Side-chain swaps in a minibinder against a bacterial RidA family protein

Target, a bacterial RidA family protein: MAGQIAEDTTQDIRGQTREVLGHIDRLLAEANSDKAHLLSVQIYISDLANFEGMNAEWDAWVAPGNTPPRATVEAKLADPALLVEIVVVAAQRS

Starting binder, 91 residues: SLKFVNVVIREGGGKGAGRYVTIRIIDLDADADELRDQIYEMADLLSENYSPAVRAKVRELADAFLAENPRPTLEQLAEFTRRVMAFLAAQ

Co-folded model of the target and the binder:
């Protein structure tokens, strides 16, 4: 079994952001929506030093020409291990 | 109907691990009363961490938007959310 340290190193800001964005893709699809129907995005990061890593994953993920309004703020998250929390509002496809 | 999905994603055991996602879905094909409620619920969600005065102002923006656009298109709703987010960013 891989050690605790190896698993923790895969959960840096880029890893956590990538995972959250993947869950957003899945949940949007389950709700008959997609990232082209995003209306707003609020991103909370626990440390502004992580902004560039988070933003690198966001930029790779966002649909060209369909960039929703986004706010990113530093906030104390419910769990110390959480580096990022993302709240989205989307419209259902008609 | 409006569908709200709150997802708390946790990895590892217990406290200190996890990733949080919240998804709110607006159904543009809902009847007018339901769509109106969904838009107010979105406005409340976007402003929930702000002062009562700021939240009241966001509700005023929603009132004005719905008066002009009782059956908004996706583009109109997206423009409304951009205006709300810009207002909140200035607070």
């Amino acid at each position: 079994m891989a050690g605790q340290i190896a698993e923790d190193t895969t959960q840096d800001i880029r890893g956590q952001t990538r995972e959250v964005l993947g869950h957003i893709d899945r949940l949007l699809a389950e709700a008959n929506s997609d990232k082209a129907h995003l209306l707003s995005v609020q991103i909370y990061i626990s440390d502004l030093a992580n902004f560039e890593g988070m933003n690198a994953e966001w930029d790779a993920w966002v649909a060209p020409g369909n960039t929703p309004p986004r706010a990113t703020v530093e906030a104390k998250l419910a769990d110390p291990a959480l580096l990022v929390e993302i709240v989205v509002v989307a419209a259902q496809r008609s | 109907s409006l569908k709200f999905v709150n997802v708390v994603i946790r990895e590892g055991g217990g406290k200190g691990a996890g990733r949080y996602v919240t998804i709110r879905i607006i159904d543009l094909d809902a009847d007018a009363d339901e769509l109106r409620d969904q838009i107010y619920e979105m406005a409340d969600l976007l402003s929930e961490n702000y002062s009562p005065a700021v939240r009241a102002k966001v509700r005023e923006l929603a009132d004005a938007f719905l008066a002009e656009n009782p059956r908004p298109t996706l583009e109109q709703l997206a423009e409304f959310t951009r205006r709300v987010m810009a207002f909140l960013a200035a607070q």

The site combined an exposed target strand, around Val87 to Ala91, with a helix bearing His23, Leu27, Leu28 and Ala31. The binder's strand paired with the target strand through backbone hydrogen bonds, turning binder Val21, Ile23 and Ile25 toward that helix. On the opposite face, the binder's helices covered target Leu39, Ser40, Pro69 and Val89. All structures and outcomes here were computed, and none was measured.

The binder swaps Ile25Asn/Leu74Gln were predicted to make the starting design bind far worse. Ile25 had rested against target Ala31 and Gln92, and Leu74 against target His37, but the variant could not be placed reliably. Losing nonpolar surface was a plausible cause, though neither swap could be singled out.

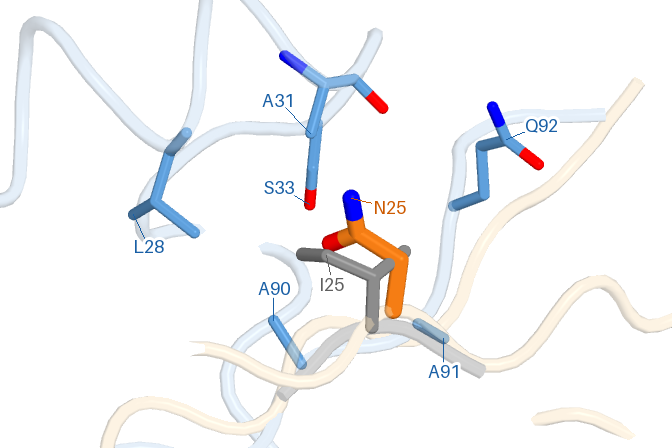
Ile25Asn near target Leu28, Ala31 and Gln92, with the old side chain gray, the new one orange and target residues blue. Each close-up shows one of several predicted models, with close polar atoms joined by dashes; some don't hold up in repeat predictions, and the text doesn't count them.

Under the Val7Arg/Glu11Ser variant, the modelled interaction was favoured. Val7 had lacked a steady partner, whereas Arg7 lay against target Leu27 and formed a salt bridge with target Glu30. Ser11 made no lasting contact but removed a negative charge near target Glu19. Either change could have suited this acidic stretch, and both entered the running best.

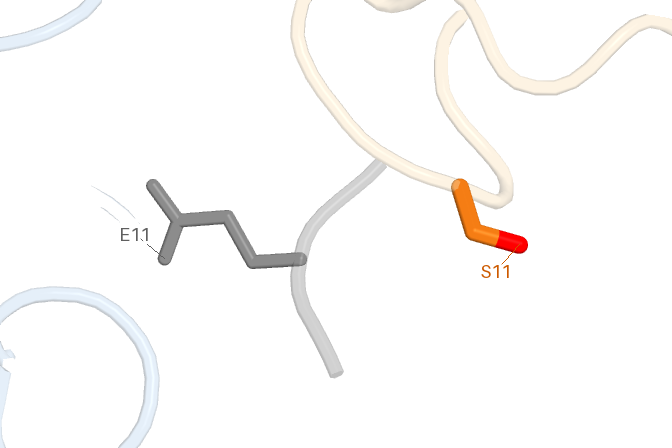
Glu11Ser, with no target residue close enough to draw.

With Ile23Trp, recognition of the target was expected to deteriorate sharply. Ile23 had sat among target Leu27, Leu28 and Val88, and no dependable binding arrangement emerged after the swap. The indole ring was probably too large for this hydrophobic recess.

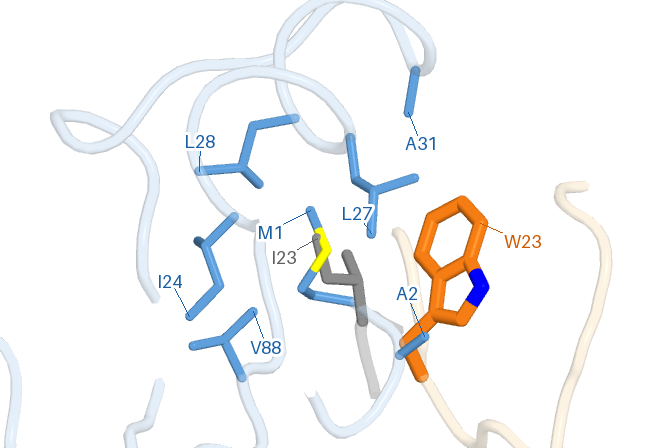
Ile23Trp beside target Ile24, Leu27, Leu28 and Val88.

For this binder, Ile26Glu/Leu45Phe greatly hindered predicted binding. Ile26 had touched target Leu39 and Val89 while its backbone bonded to target Ala90 and Gln92, and Leu45 had grazed target Val89. The variant's placement was uncertain. Burying a carboxylate against nonpolar residues was a likely penalty, although crowding by phenylalanine could not be excluded.

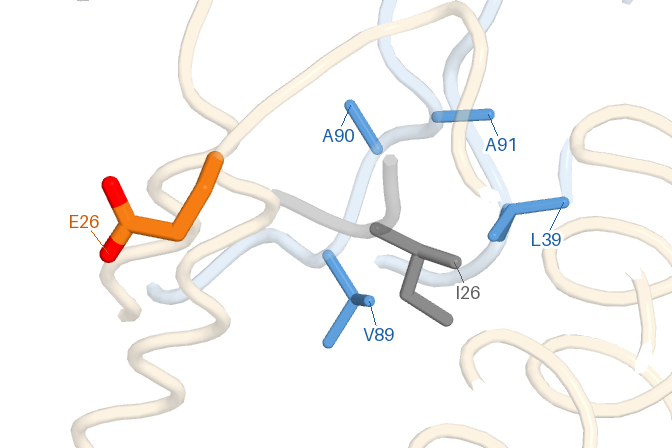
Ile26Glu beside target Leu39, Val89, Ala90 and Ala91.

Introducing Tyr20Gly/Val21Leu raised predicted binding, and both swaps were carried forward. Position 20 gave up packing against target Leu82 and Glu85 but kept its backbone bond to target Ile86. Leu21 retained target Val20 and Ile24 and exchanged target Leu27 for His23 and Ile86. As the binder shifted, Leu45 reached target Val87 and the Leu46 backbone bonded to target Gln42, while contacts with target Ala91 and His37 lapsed. The gain may have come from this reseating, with each swap's share unresolved.

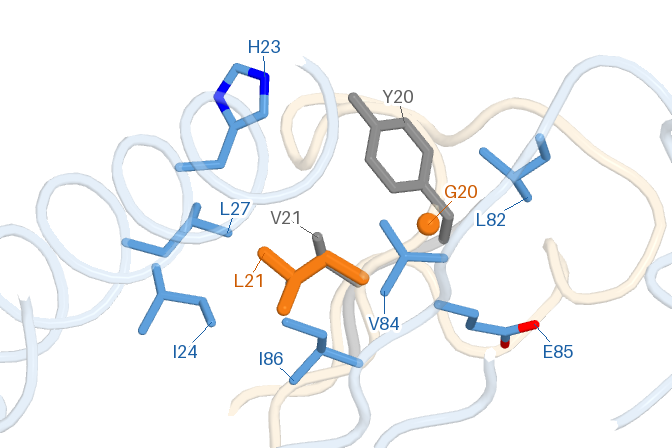
Tyr20Gly/Val21Leu near target His23, Ile24, Leu82, Glu85 and Ile86.

Ala17Leu was predicted to make the design bind worse. Ala17, in a loop, had brushed target His23 and Leu27, whereas leucine found no steady partner and the binder moved. The added bulk apparently brought no useful packing.

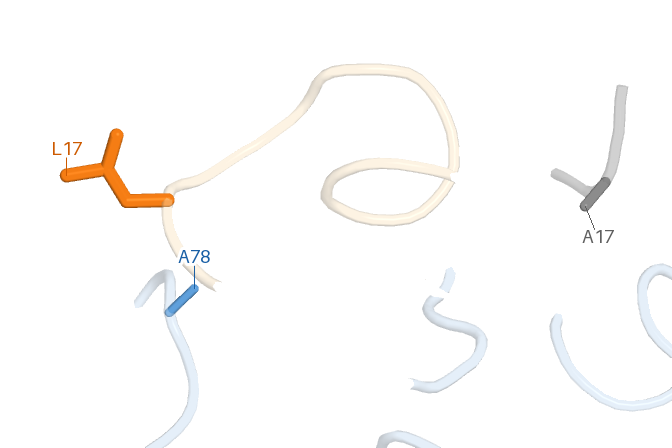
Ala17Leu with target Ala78.

Under Arg24Met, the computed interaction was favoured, and the variant became the running best. Both residues lay against target Val89 and made backbone bonds to target Val88 and Ala90, so the contacts alone did not explain the gain. A flexible, uncharged side chain may have suited the nonpolar surface better.

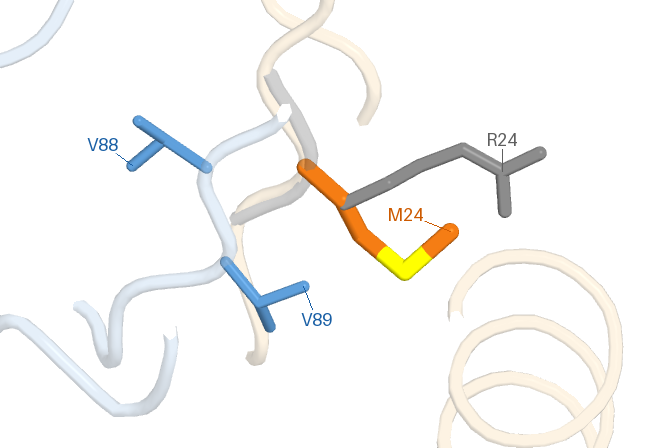
Arg24Met beside target Val88 and Val89.

With Leu46Ala/Arg82Met, predicted recognition deteriorated greatly. Position 46 kept its backbone bond to target Gln42, but Met82 only skimmed target Pro69, where arginine had packed. Binder Thr81 lost target Ser40 and gained a bond to the backbone of target Leu39. Poorer coverage of the proline or weaker support within the binder could have been responsible.

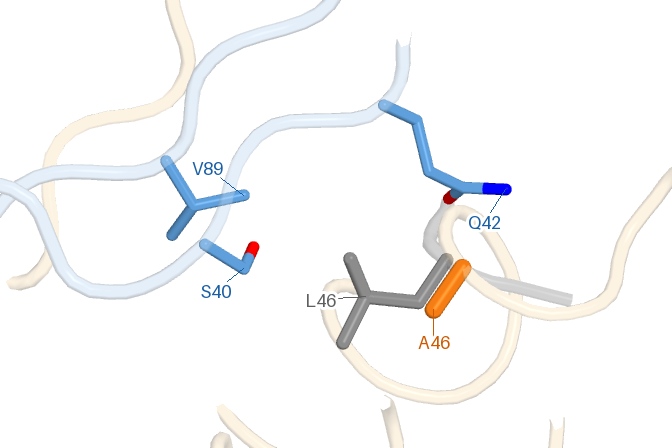
Leu46Ala near target Ser40, Gln42 and Val89.

For this binder, Lys57Arg was essentially neutral in predicted binding and was not retained. Neither residue engaged the target steadily from the binder's second helix, and the positive charge was conserved.

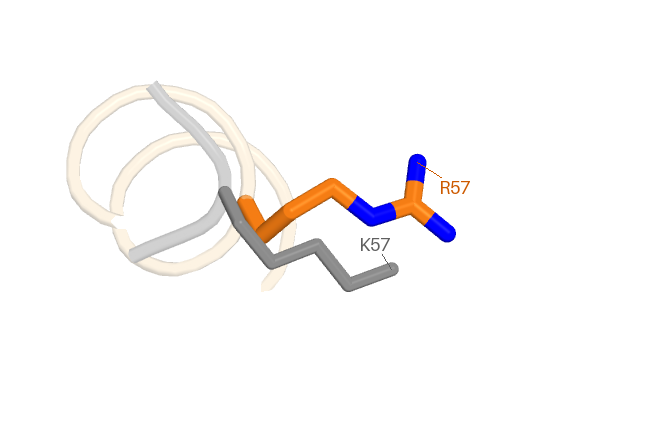
Lys57Arg, with no target residue within drawing range.

Introducing Met42Trp lowered predicted binding substantially. Met42, in the first helix, had rested on target Val89. Tryptophan added target Leu39 and Ser40, including a hydrogen bond to the serine. Contacts also appeared elsewhere, yet binder Thr81 lost its packing against target Leu39, and binder Met85 left target Gln42. The large ring may have wedged the helices out of a better fit.

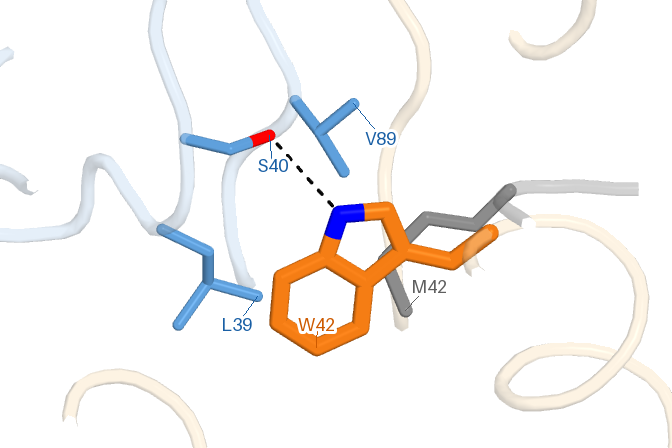
Met42Trp against target Leu39, Ser40 and Val89.

Ile23Val was predicted to make the design bind about as well as before, and isoleucine stayed. Valine kept target Leu27 and traded target Leu28 for Val88, while binder Met85 lost target Gln42. The recess appeared to accept a smaller branched residue far more readily than tryptophan.

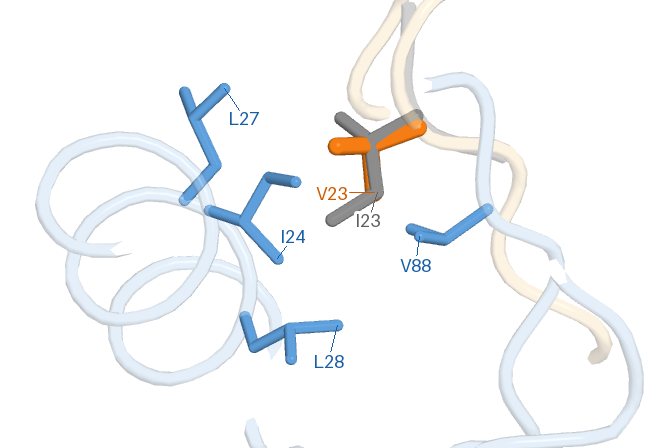
Ile23Val among target Ile24, Leu27, Leu28 and Val88.

Under Arg10Lys, the modelled interaction was largely unaffected. Neither basic residue held a target contact from this loop. Binder Glu48 newly touched target Met1 without evident benefit, and the swap was dropped.

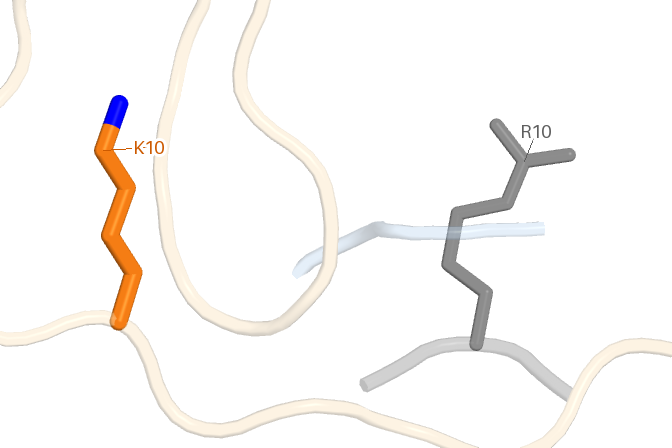
Arg10Lys, with no target residue near enough to show.

With Met24Trp, recognition was expected to deteriorate. The backbone bonds and contact with target Val89 survived, and binder Arg19 reached target Ile5. However, binder Ile26, Leu45 and Leu46 lost target Val89, Val87 and Gln42, respectively. Since methionine outperformed both arginine and tryptophan, the position seemed to prefer a slender nonpolar side chain.

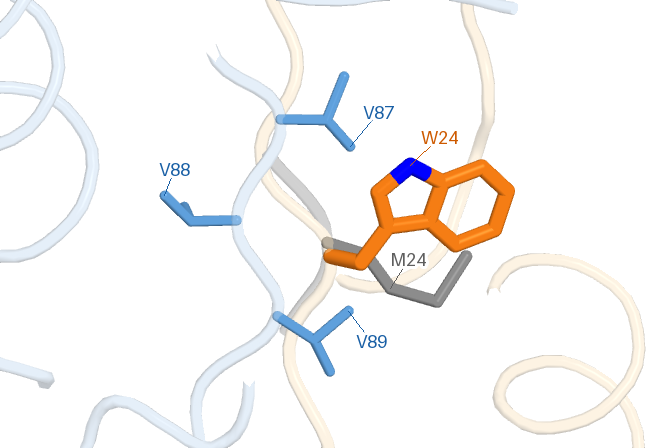
Met24Trp beside target Val87, Val88 and Val89.

For this binder, Ile23Val/Tyr50Lys was roughly neutral in computed binding and was not kept. Valine again exchanged target Leu28 for Val88, and Lys50 lost tyrosine's faint contact with target Gln42. The binder's helices also lost contacts with target Val87 and Gln42, suggesting that these were individually dispensable.

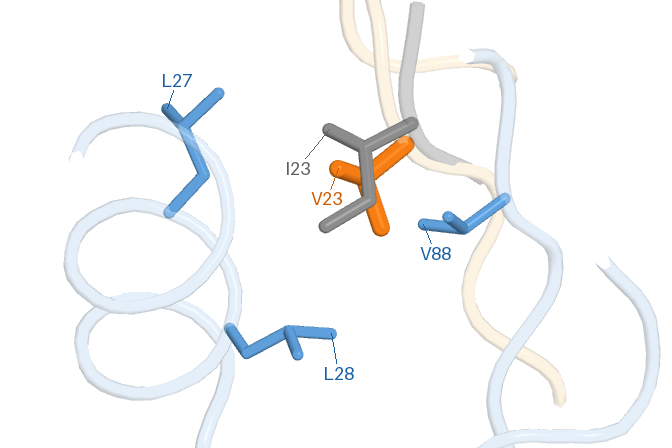
Ile23Val beside target Leu27, Leu28 and Val88.

Introducing Lys3Glu/Gly12Lys left predicted binding about intact and the running best unchanged. Position 3 had no steady partner with either charge, and Lys12 only grazed target Lys76, where glycine had made no lasting contact.

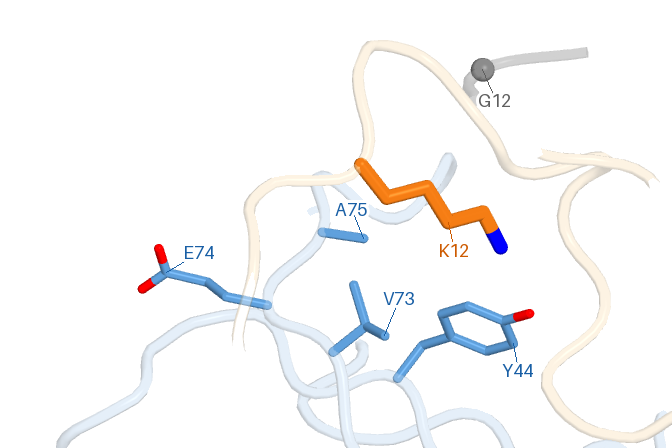
Gly12Lys with target Tyr44, Val73, Glu74 and Ala75.

Ile25Val/Ala78Pro was predicted to make the design bind worse. Val25 kept target Ala31 and Gln92 and added target Ser33 and Ala90, while Pro78 pressed against target Leu39, which alanine had scarcely reached. These extra contacts did not explain the loss. Proline may have strained the binder's third helix, but its effect was not isolated.

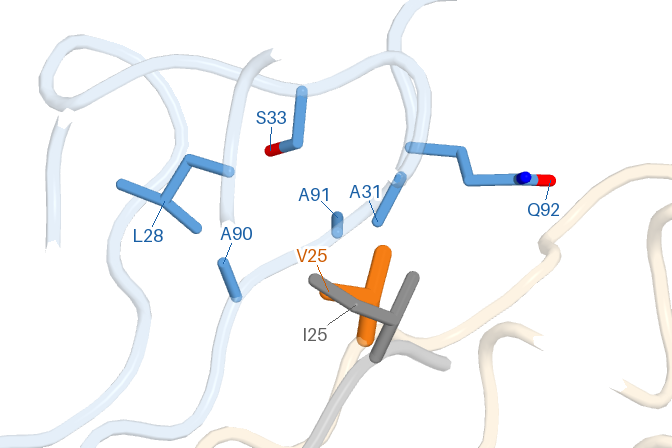
Ile25Val near target Ala31, Ser33, Ala90 and Gln92.

Under Lys3Leu/Gly12Asp, the computed interaction was essentially unaffected. Neither loop position held the target before or after the swaps. Binder Ala17 gained packing against target His23, but the running best stood.

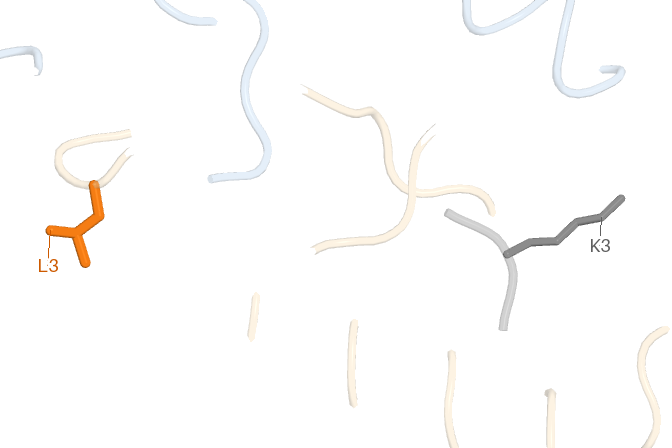
Lys3Leu, with no target residue close enough to draw.

With Ile23Val/Asp63Glu, recognition was expected to continue almost unaltered, and neither swap was kept. Val23 again met target Leu27 and Val88, and position 63 had no steady partner with either acid. Binder Thr81 and Met85 lost target Ser40 and Gln42, respectively, at no apparent net cost.

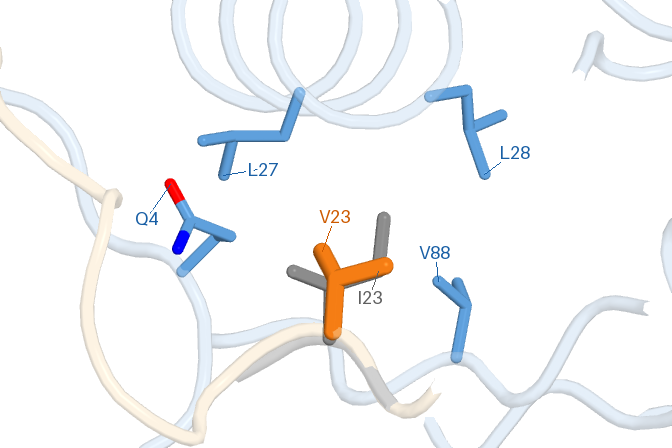
Ile23Val with target Gln4, Leu27, Leu28 and Val88.

For this binder, Gly12Phe was about neutral in predicted binding and was not retained. Like glycine, phenylalanine found no stable contact, consistent with a loop position that tolerated very different side chains.

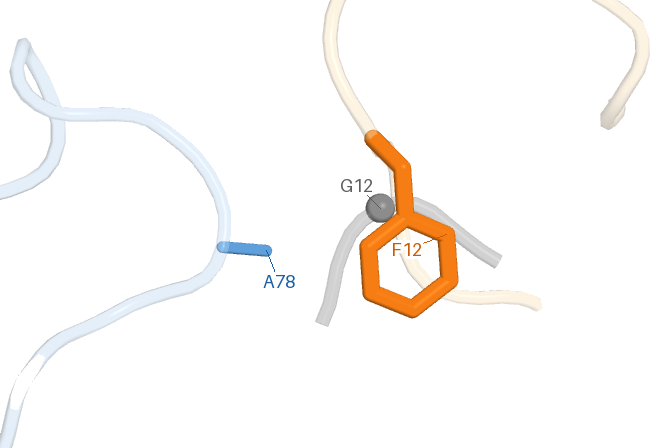
Gly12Phe with target Ala78.

The best design overall carried Val7Arg/Glu11Ser/Tyr20Gly/Val21Leu/Arg24Met. It was predicted to bind far better than the starting design, with a confidently modelled interface.

Its sequence was: SLKFVNRVIRSGGGKGAGRGLTIMIIDLDADADELRDQIYEMADLLSENYSPAVRAKVRELADAFLAENPRPTLEQLAEFTRRVMAFLAAQ

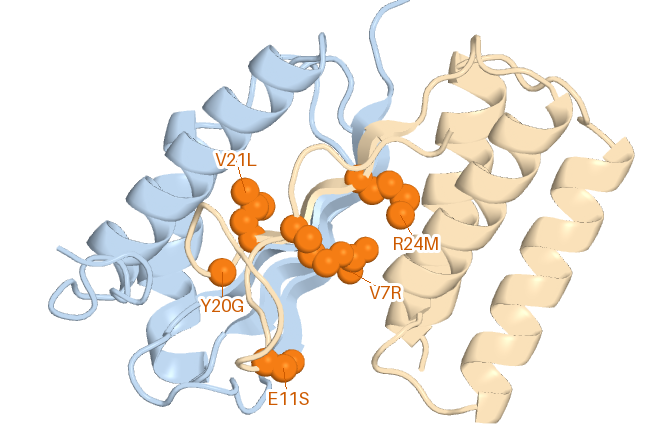
The whole final complex, with the target pale blue, the binder pale orange and side chains that differ from the start as orange spheres.

The predictions favoured a binder strand hydrogen-bonded to the backbone of target Val88, Ala90 and Gln92, with medium-sized nonpolar side chains on both faces. That meant isoleucine or valine at binder position 23 against target Leu27, Ile25 against target Ala31, and Met24 and Ile26 over target Val89. Binder Met42 and Leu45 extended this cover along the target strand, Leu77 and Thr81 met target Leu39, and Arg82 and Met85 met target Pro69. Hydrogen bonds joined the binder's Leu46 backbone to target Gln42 and its Asn49 to target Tyr44. Binder Arg7 with Ser11, and Gly20 with Leu21, were favoured as pairs, although none was among the final design's main contacts.

The predictions disfavoured tryptophan at binder positions 23, 24 and 42, and leucine at 17. Paired swaps also cautioned, less specifically, against polar or charged residues at 25 and 26, proline at 78, and replacing Leu46 and Arg82 together. Swaps at positions 3, 10, 12, 57 and 63 changed little. Overall, the modelled target rewarded a compact nonpolar fit around the paired strands more than added bulk or extra contacts.